Reviewing a nanobody against a Microcoleus helix-turn-helix regulator

A tyrosine near the end of a helix is the most distinctive residue of this site on a helix-turn-helix transcriptional regulator from Microcoleus. An arginine follows it, then a short loop leading into a second helix with both charged and hydrophobic side chains. The binder is a nanobody of 120 residues. None of these designs has been made or assayed, so every structure and binding effect described here is a prediction.

Target sequence: MNQEVRDLYEMSLAEIREYRGFSRRELSLQLTGKVSEDTLYSIEKRKQKPRVDTAIAICTALNISLKQFCHSIGLDVSGLVDDYVPPRDS

Starting nanobody: EVQLVESGGGLVQAGGSLRLSCAASGFTVSSYLMYWYRQAPGKEREWVAAINTYGITDYADSVKGRFTISRDNSKNTVYLQMNSLKPEDTAVYYCNVKIVYRYSPAREYWGQGTQVTVSS

Computed backbone of the complex, before any changes:
């Protein structure tokens, strides 16, 4: 795992957002206002756990996996299996 | 080589209109959050407007209702329509983008700016 991958894995959600170049206002704008700045702050500070659809929207905007998102807000992901990869047509 | 080139600035009387253009190369404008900033002499650069990848816009309070950001993806260009101009809108206007990378920090790019002067 190279240094950039290690650094991203160890970041909090706020650090990932800043690393991606977003203020909270900018990320809220990218999410079409469906996730407010106050909601982002609460999630980043671990005062509120997001709904799954909220988590997916944030992951999409920040270009991170759901597993990385969960880890970044302090959830234990060590018990998760690897992502499902459907069989390829050949 | 990301490049942003602003144009359309000039001298206009108060109450008038101007349309600024930001021609982009090295990236696709619809793939990133795009910004307009301005800087008056002796002042810090301030945010003016933004447009997201879906075309949703946001504005500084001082320009809301008078300025409109838009884009034309076929020309890879972002616009700022400025109506009801006031002398306090006098500034150099800059277009800006932050290019997001998977495993590197985002990188910020600026154009060289276009001068807007609003006379009373």
């Amino acid at each position: 795992m190279n240094q950039e991958v290690r650094d991203l894995y160890e970041m909090s959600l706020a650090e990932i957002r800043e690393y991606r170049g977003f203020s909270r206002r900018e990320l809220s704008l990218q999410l079409t206002g469906k996730v407010s700045e106050d909601t982002l702050y609460s999630i980043e500070k671990r005062k509120q756990k997001p709904r799954v659809d909220t988590a997916i929207a944030i992951c999409t905007a920040l270009n991170i996996s759901l597993k990385q998102f969960c880890h970044s807000i302090g959830l234990d992901v060590s018990g998760l299996v690897d992502d499902y990869v459907p069989p390829r047509d050949s | 080589e990301v490049q942003l080139v602003e144009s359309g600035g000039g001298l206009v009387q108060a109450g008038g209109s101007l349309r600024l253009s930001c021609a982009a190369s090295g990236f696709t404008v619809s793939s990133y959050l795009m910004y307009w900033y301005r800087q008056a002499p002796g002042k810090e650069r301030e945010w003016v407007a933004a447009i997201n990848t879906y075309g949703i816009t946001d504005y500084a309070d001082s320009v809301k209702g008078r300025f409109t950001i838009s884009r034309d993806n076929s020309k890879n260009t972002v616009y700022l329509q400025m109506n009801s101009l006031k002398p306090e809108d006098t500034a150099v206007y800059y277009c800006n983008v932050k290019i997001v990378y998977r495993y590197s920090p985002a990188r910020e790019y600026w154009g060289q700016g276009t001068q807007v002067t609003v006379s009373s």

Residues are numbered sequentially along each chain, without an antibody numbering scheme. In the starting model, the binder's CDR3 runs along target Tyr19, Arg20 and Gly21, largely through backbone hydrogen bonds. CDR1, CDR2 and framework Trp47 meet the second helix at target Arg25, Glu26, Leu29 and Gln30. Each step mutates the binder and is compared with the reference, the best design up to that point.

The first step, Asn52His in CDR2, is predicted to be harmful. In the reference, Asn52 hydrogen bonds to the backbone of target Leu29 and rests against Gln30, whereas the variant cannot be placed on the target with confidence. Histidine can also donate a hydrogen bond, but its larger, rigid ring may not fit where the amide does.

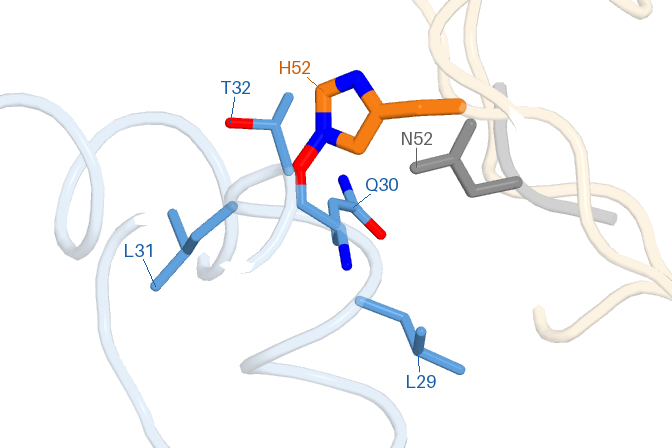
Asn52His beside target Leu29, Gln30, Leu31 and Thr32, with the old side chain in gray, the new one in orange and target residues in blue. These views use one predicted model apiece and draw its polar contacts as dashes; only those that persist from model to model count as bonds in the text.

Ser104Asp in CDR3 is inferior by the score. Ser104 uses its backbone to hydrogen bond with target Tyr19, and the aspartate variant has no reliable binding geometry. Aspartate retains the same backbone atoms, so that contact alone does not explain the result. The added negative charge may be unwelcome here, or may alter the loop's shape.

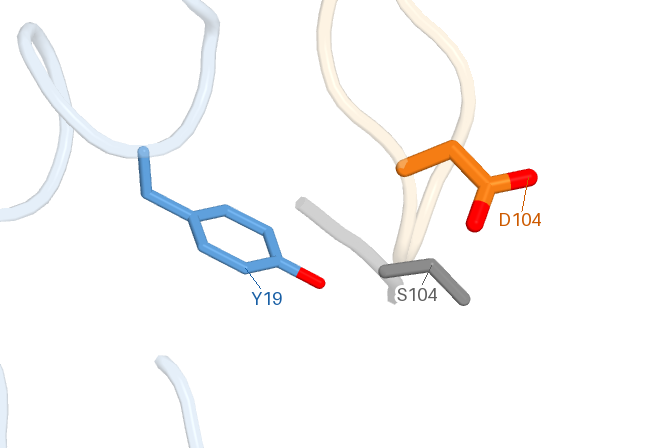
Ser104Asp with target Tyr19.

Lys98Gln + Pro105Tyr, both in CDR3, is predicted to destabilize the complex. Lys98 forms a salt bridge with target Glu26 and a hydrogen bond to the backbone of Gly21, while Pro105 lies against target Tyr19. The variant's placement is uncertain. Glutamine gives up the positive charge and tyrosine removes proline's restraint on the loop, so either could be responsible.

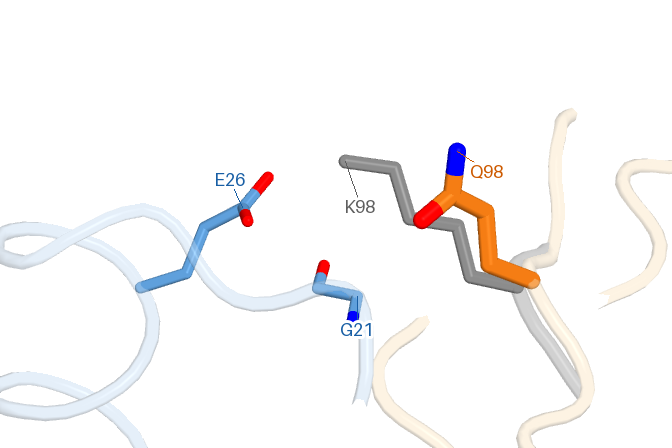
Lys98Gln near target Gly21 and Glu26, with the variant laid onto the earlier design's pose.

Asn52Ser is predicted to be harmful, and the model does not settle on a dependable arrangement. Serine may be too short to reproduce asparagine's hydrogen bond to the target Leu29 backbone and its packing against Gln30. With both a larger and a smaller polar residue faring worse, the position appears to need asparagine's particular reach and shape.

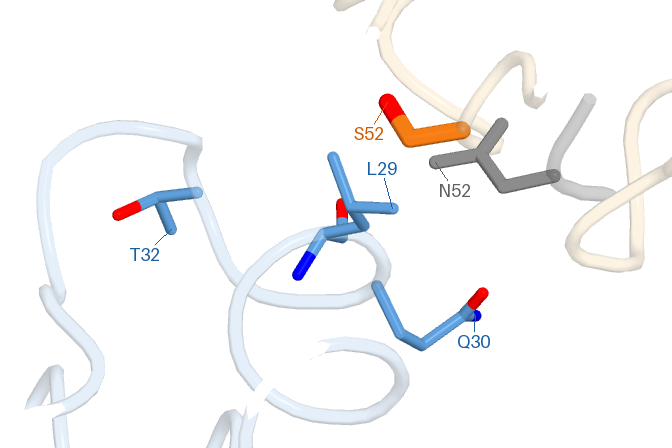
Asn52Ser with target Leu29, Gln30 and Thr32.

The next step, Lys98Leu + Ser104Gly, is inferior by the score. No trustworthy pose emerges. Leucine can make neither of lysine's polar contacts with target Gly21 and Glu26, and glycine may loosen the stretch of backbone that bonds to target Tyr19. Both variants lacking Lys98 fare worse, but each carries a second mutation, so the lysine's own contribution is unresolved.

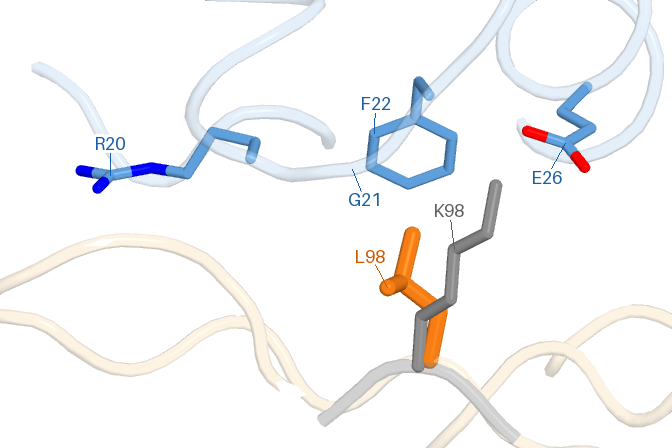
Lys98Leu among target Arg20, Gly21, Phe22 and Glu26, with the variant laid onto the earlier design's pose.

Ser104Arg is predicted to be harmless, leaving the design about level with the reference. Arginine keeps the backbone hydrogen bond to target Tyr19 and adds no new contact. The position evidently has room for a long side chain, which suggests that aspartate's problem is charge or backbone preference more than size. The reference keeps serine.

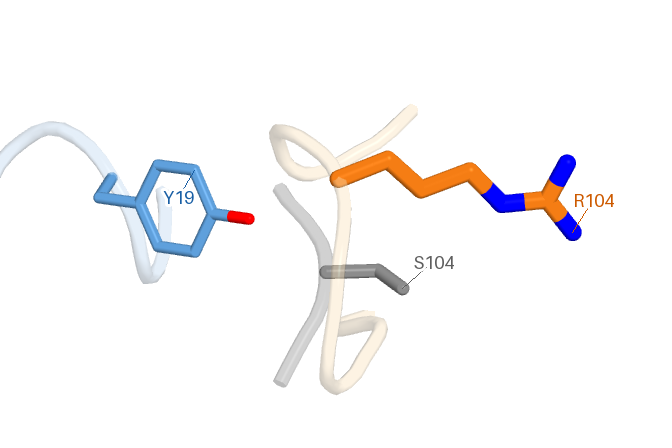
Ser104Arg with target Tyr19.

Thr53Gln + Tyr101Trp is predicted to destabilize the complex. Thr53 in CDR2 both hydrogen bonds to and packs against target Gln30, and Tyr101 in CDR3 bonds through its backbone to target Arg20. The variant's position on the target is ambiguous. Glutamine may overshoot a contact suited to a short hydroxyl side chain, or tryptophan's bulk may disturb CDR3; this step cannot separate the two.

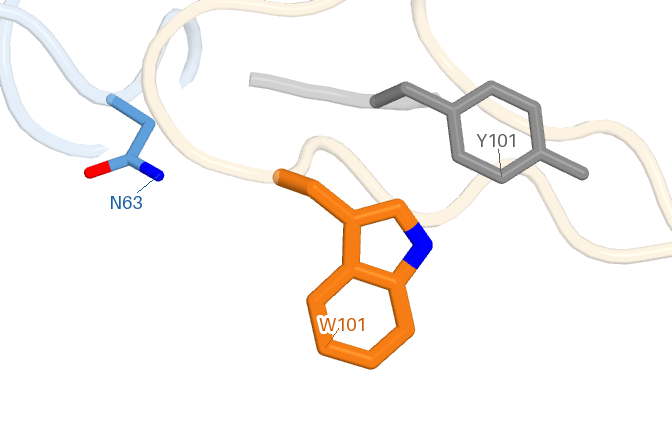
Tyr101Trp with target Asn63.

Val100Ile in CDR3 is superior by the score. Valine lies against target Arg20, and isoleucine keeps that contact while also reaching target Phe22. The additional methylene probably fills a little more hydrophobic space between the arginine's aliphatic stem and the aromatic ring, while preserving valine's branched shape. This design becomes the reference.

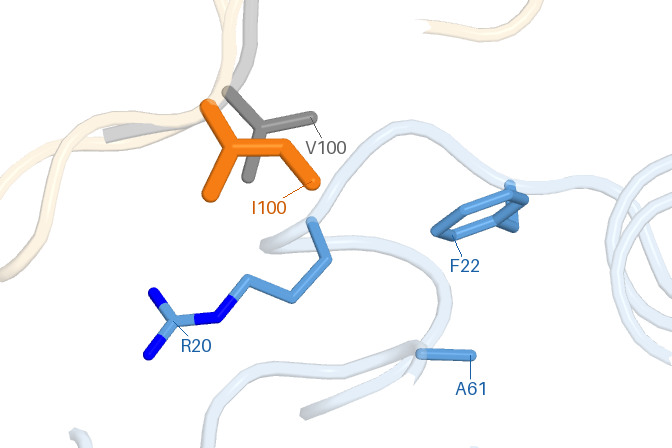
Val100Ile with target Arg20, Phe22 and Ala61.

Thr57Val + Tyr101Phe is predicted to be harmful. Thr57 in CDR2 only grazes target Leu29, and valine makes no consistent contact with the target. Phe101 retains the backbone hydrogen bond to target Arg20. Each mutation removes a hydroxyl group, but the small change in contacts offers little explanation for the decline.

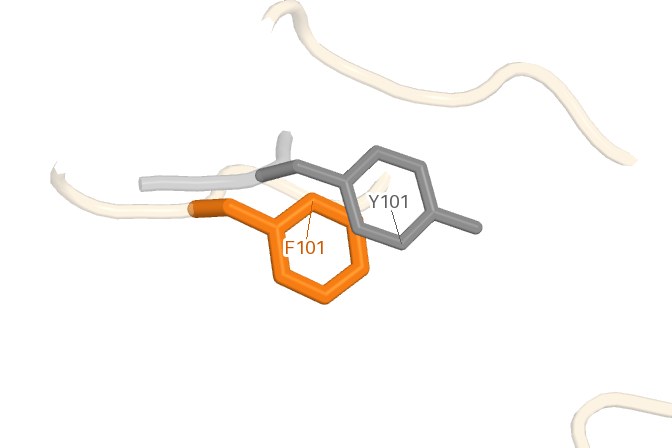
Tyr101Phe, with no target residue close enough to be drawn.

Arg102Asp in CDR3 is inferior by the score. Arg102 makes a backbone hydrogen bond to target Arg20, and the variant cannot be docked convincingly. An acidic residue might seem a natural partner for a target arginine, but the existing contact runs through the main chain. The binder's arginine may instead help hold the loop in shape or provide a favorable local charge.

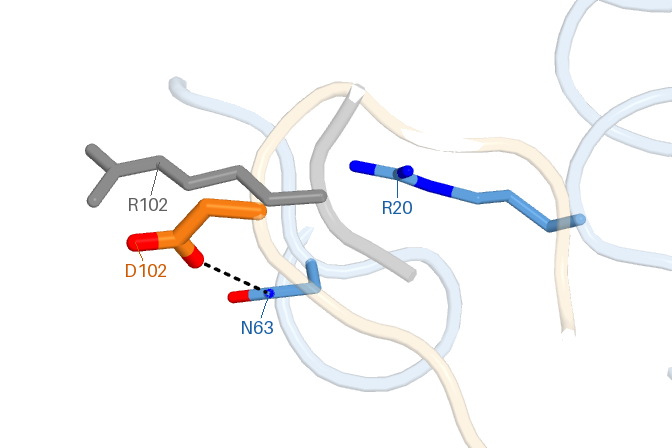
Arg102Asp with target Arg20 and Asn63.

Tyr35Pro + Ala106Tyr is predicted to stabilize the complex by a large margin. In CDR1, Tyr35 hydrogen bonds to and packs against target Glu26, which proline only brushes. In CDR3, Ala106 has a main-chain hydrogen bond with target Tyr19 and touches Arg20. Tyrosine gives up that bond but spreads across target Tyr19, Arg20 and Gly21. CDR2 changes too: binder Ile56 moves its contact from target Thr32 to Leu29, and binder Tyr59 gains a backbone hydrogen bond to target Arg25.

The broad aromatic contact is a plausible source of the gain, but removing the bulk of Tyr35 could also let the nanobody settle differently against the helix. Neither mutation is tried alone, so the credit belongs to the pair. Both join Ile100 in the new reference.

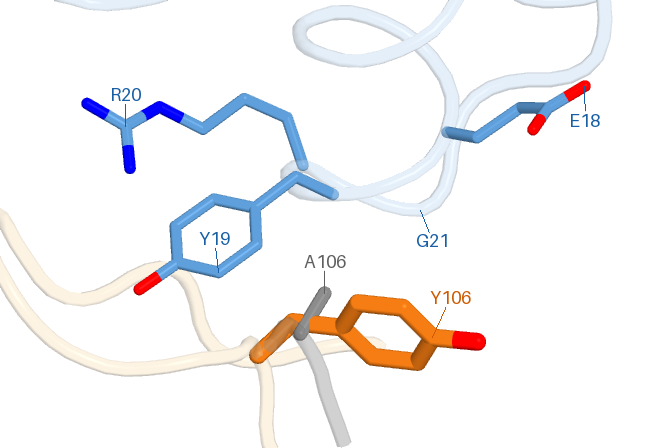
Ala106Tyr with target Glu18, Tyr19, Arg20 and Gly21.

Ile56Val + Asp58Met, both in CDR2, is far inferior by the score. The shorter Val56 touches target Thr32 in place of Leu29. Met58 still packs against target Leu29 but cannot make aspartate's salt bridge to target Arg25, and binder Tyr59 loses its backbone bond to the same arginine. Losing both polar links to Arg25 is a likely cause, although the altered packing at position 56 may contribute.

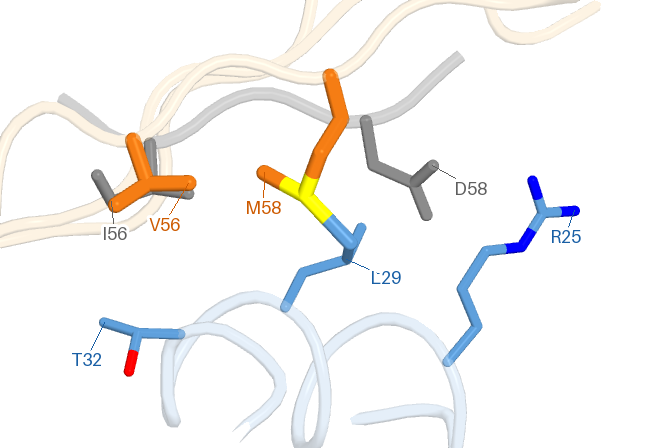
Asp58Met and Ile56Val with target Arg25, Leu29 and Thr32.

Tyr101Phe on its own is predicted to be neutral. The backbone hydrogen bond to target Arg20 persists, so the tyrosine hydroxyl appears dispensable. This points toward Thr57Val as the cause of the earlier pair's decline, though the reference has changed in between and the comparison is indirect. Tyr101 stays in the reference.

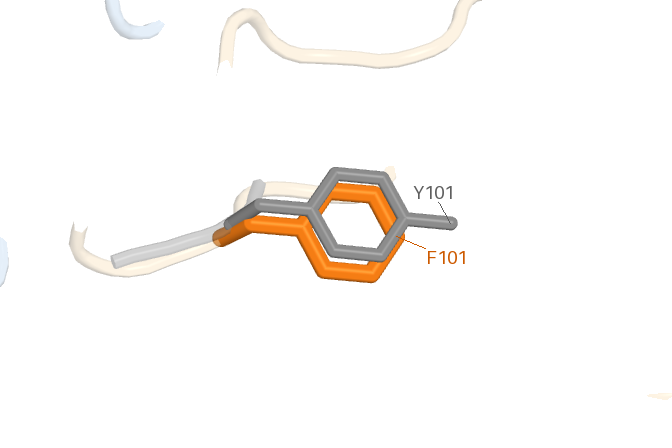
Tyr101Phe, with no target residue near enough to appear.

Leu33Ser + Pro105Ile is predicted to be very harmful. Leu33 in CDR1 packs against target Glu26 and Leu29, and Pro105 against target Tyr19, while the variant has no well-defined bound position. Serine removes most of a hydrophobic side chain, and isoleucine frees a backbone that proline had constrained. The two halves of the interface may therefore be weakened at once.

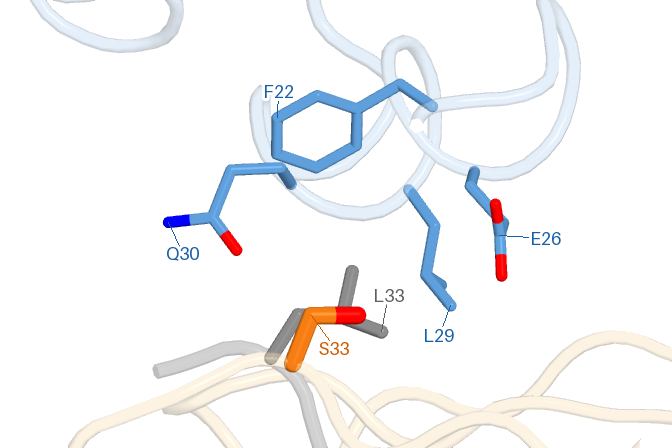
Leu33Ser with target Phe22, Glu26, Leu29 and Gln30.

Arg102Met + Pro105Val is predicted to destabilize the complex strongly. Met102 lacks arginine's backbone hydrogen bond to target Arg20 and makes only glancing contact with target Asn63. Val105 does not maintain proline's contact with target Tyr19, and binder Ile100 loses target Phe22. That an unmutated residue also loses a contact suggests a shift in CDR3 as a whole, which either mutation might cause.

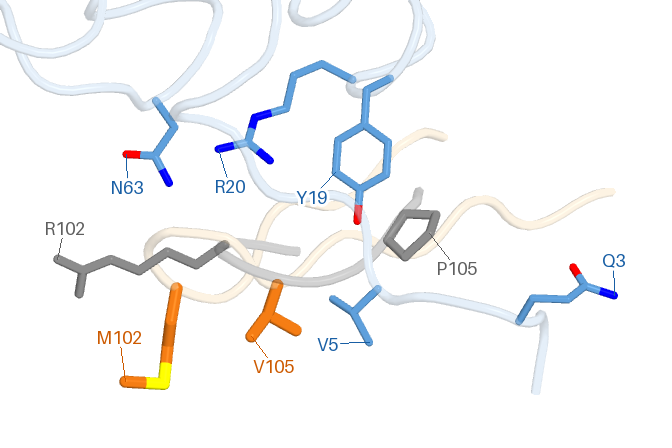
Arg102Met and Pro105Val with target Gln3, Val5, Tyr19, Arg20 and Asn63.

Leu33Val is inferior by the score. Leucine lies against target Glu26 and Leu29, whereas valine touches target Gln30 instead. Since valine is also hydrophobic, the position seems to need leucine's length and shape as well. That reading also fits the result with the still smaller serine.

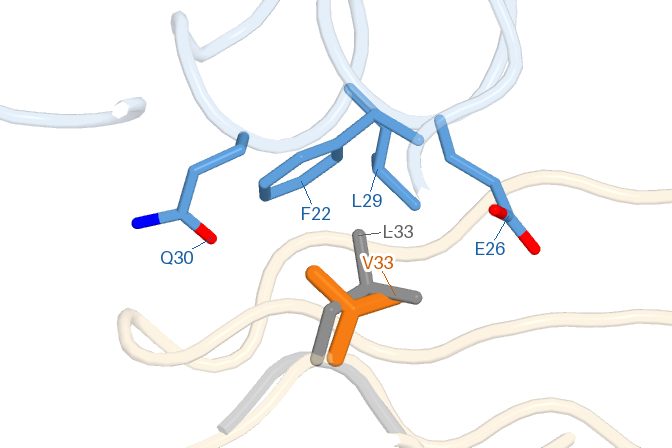
Leu33Val with target Phe22, Glu26, Leu29 and Gln30.

The best design overall carries Tyr35Pro + Val100Ile + Ala106Tyr. It is far superior to the starting nanobody by the score, although its predicted interface has only moderate confidence.

Final nanobody: EVQLVESGGGLVQAGGSLRLSCAASGFTVSSYLMPWYRQAPGKEREWVAAINTYGITDYADSVKGRFTISRDNSKNTVYLQMNSLKPEDTAVYYCNVKIIYRYSPYREYWGQGTQVTVSS

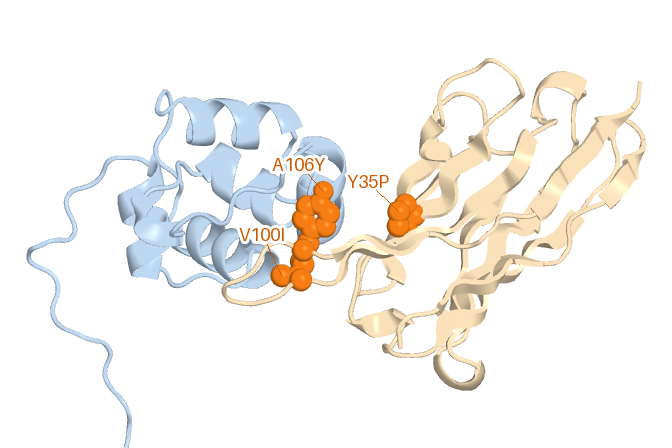
The whole final complex, with the target in pale blue, the binder in pale orange and the side chains that differ from the start as orange spheres.

Along target Tyr19 to Phe22, the predictions favor a CDR3 that keeps its backbone hydrogen bonds from positions 101 to 104 and adds packing on either side. Isoleucine suits position 100, where it reaches both target Arg20 and Phe22. Tyrosine at 106 is favored together with proline at 35. Arg102 is worth keeping, as are Lys98 and Pro105, although those two are only ever replaced in pairs of mutations. In the final model Lys98 retains its bond to target Gly21 but no longer forms the salt bridge with Glu26. Position 101 tolerates phenylalanine and position 104 tolerates arginine, while aspartate at 102 or 104 is best avoided.

Along the target helix from Arg25 to Gln30, the predictions favor leucine at binder position 33 and asparagine at 52, with a short hydrogen-bonding threonine retained at 53. They also favor keeping Ile56 against target Leu29 and the acidic Asp58 facing target Arg25, which contacts binder Trp47 and the Tyr59 backbone as well. Binder Lys64 sits near that same arginine, a possible repulsion that remains untested. The changes to avoid here are shortening Leu33, resizing Asn52 and, on the evidence of one paired step, trading the Arg25 salt bridge for hydrophobic contact alone.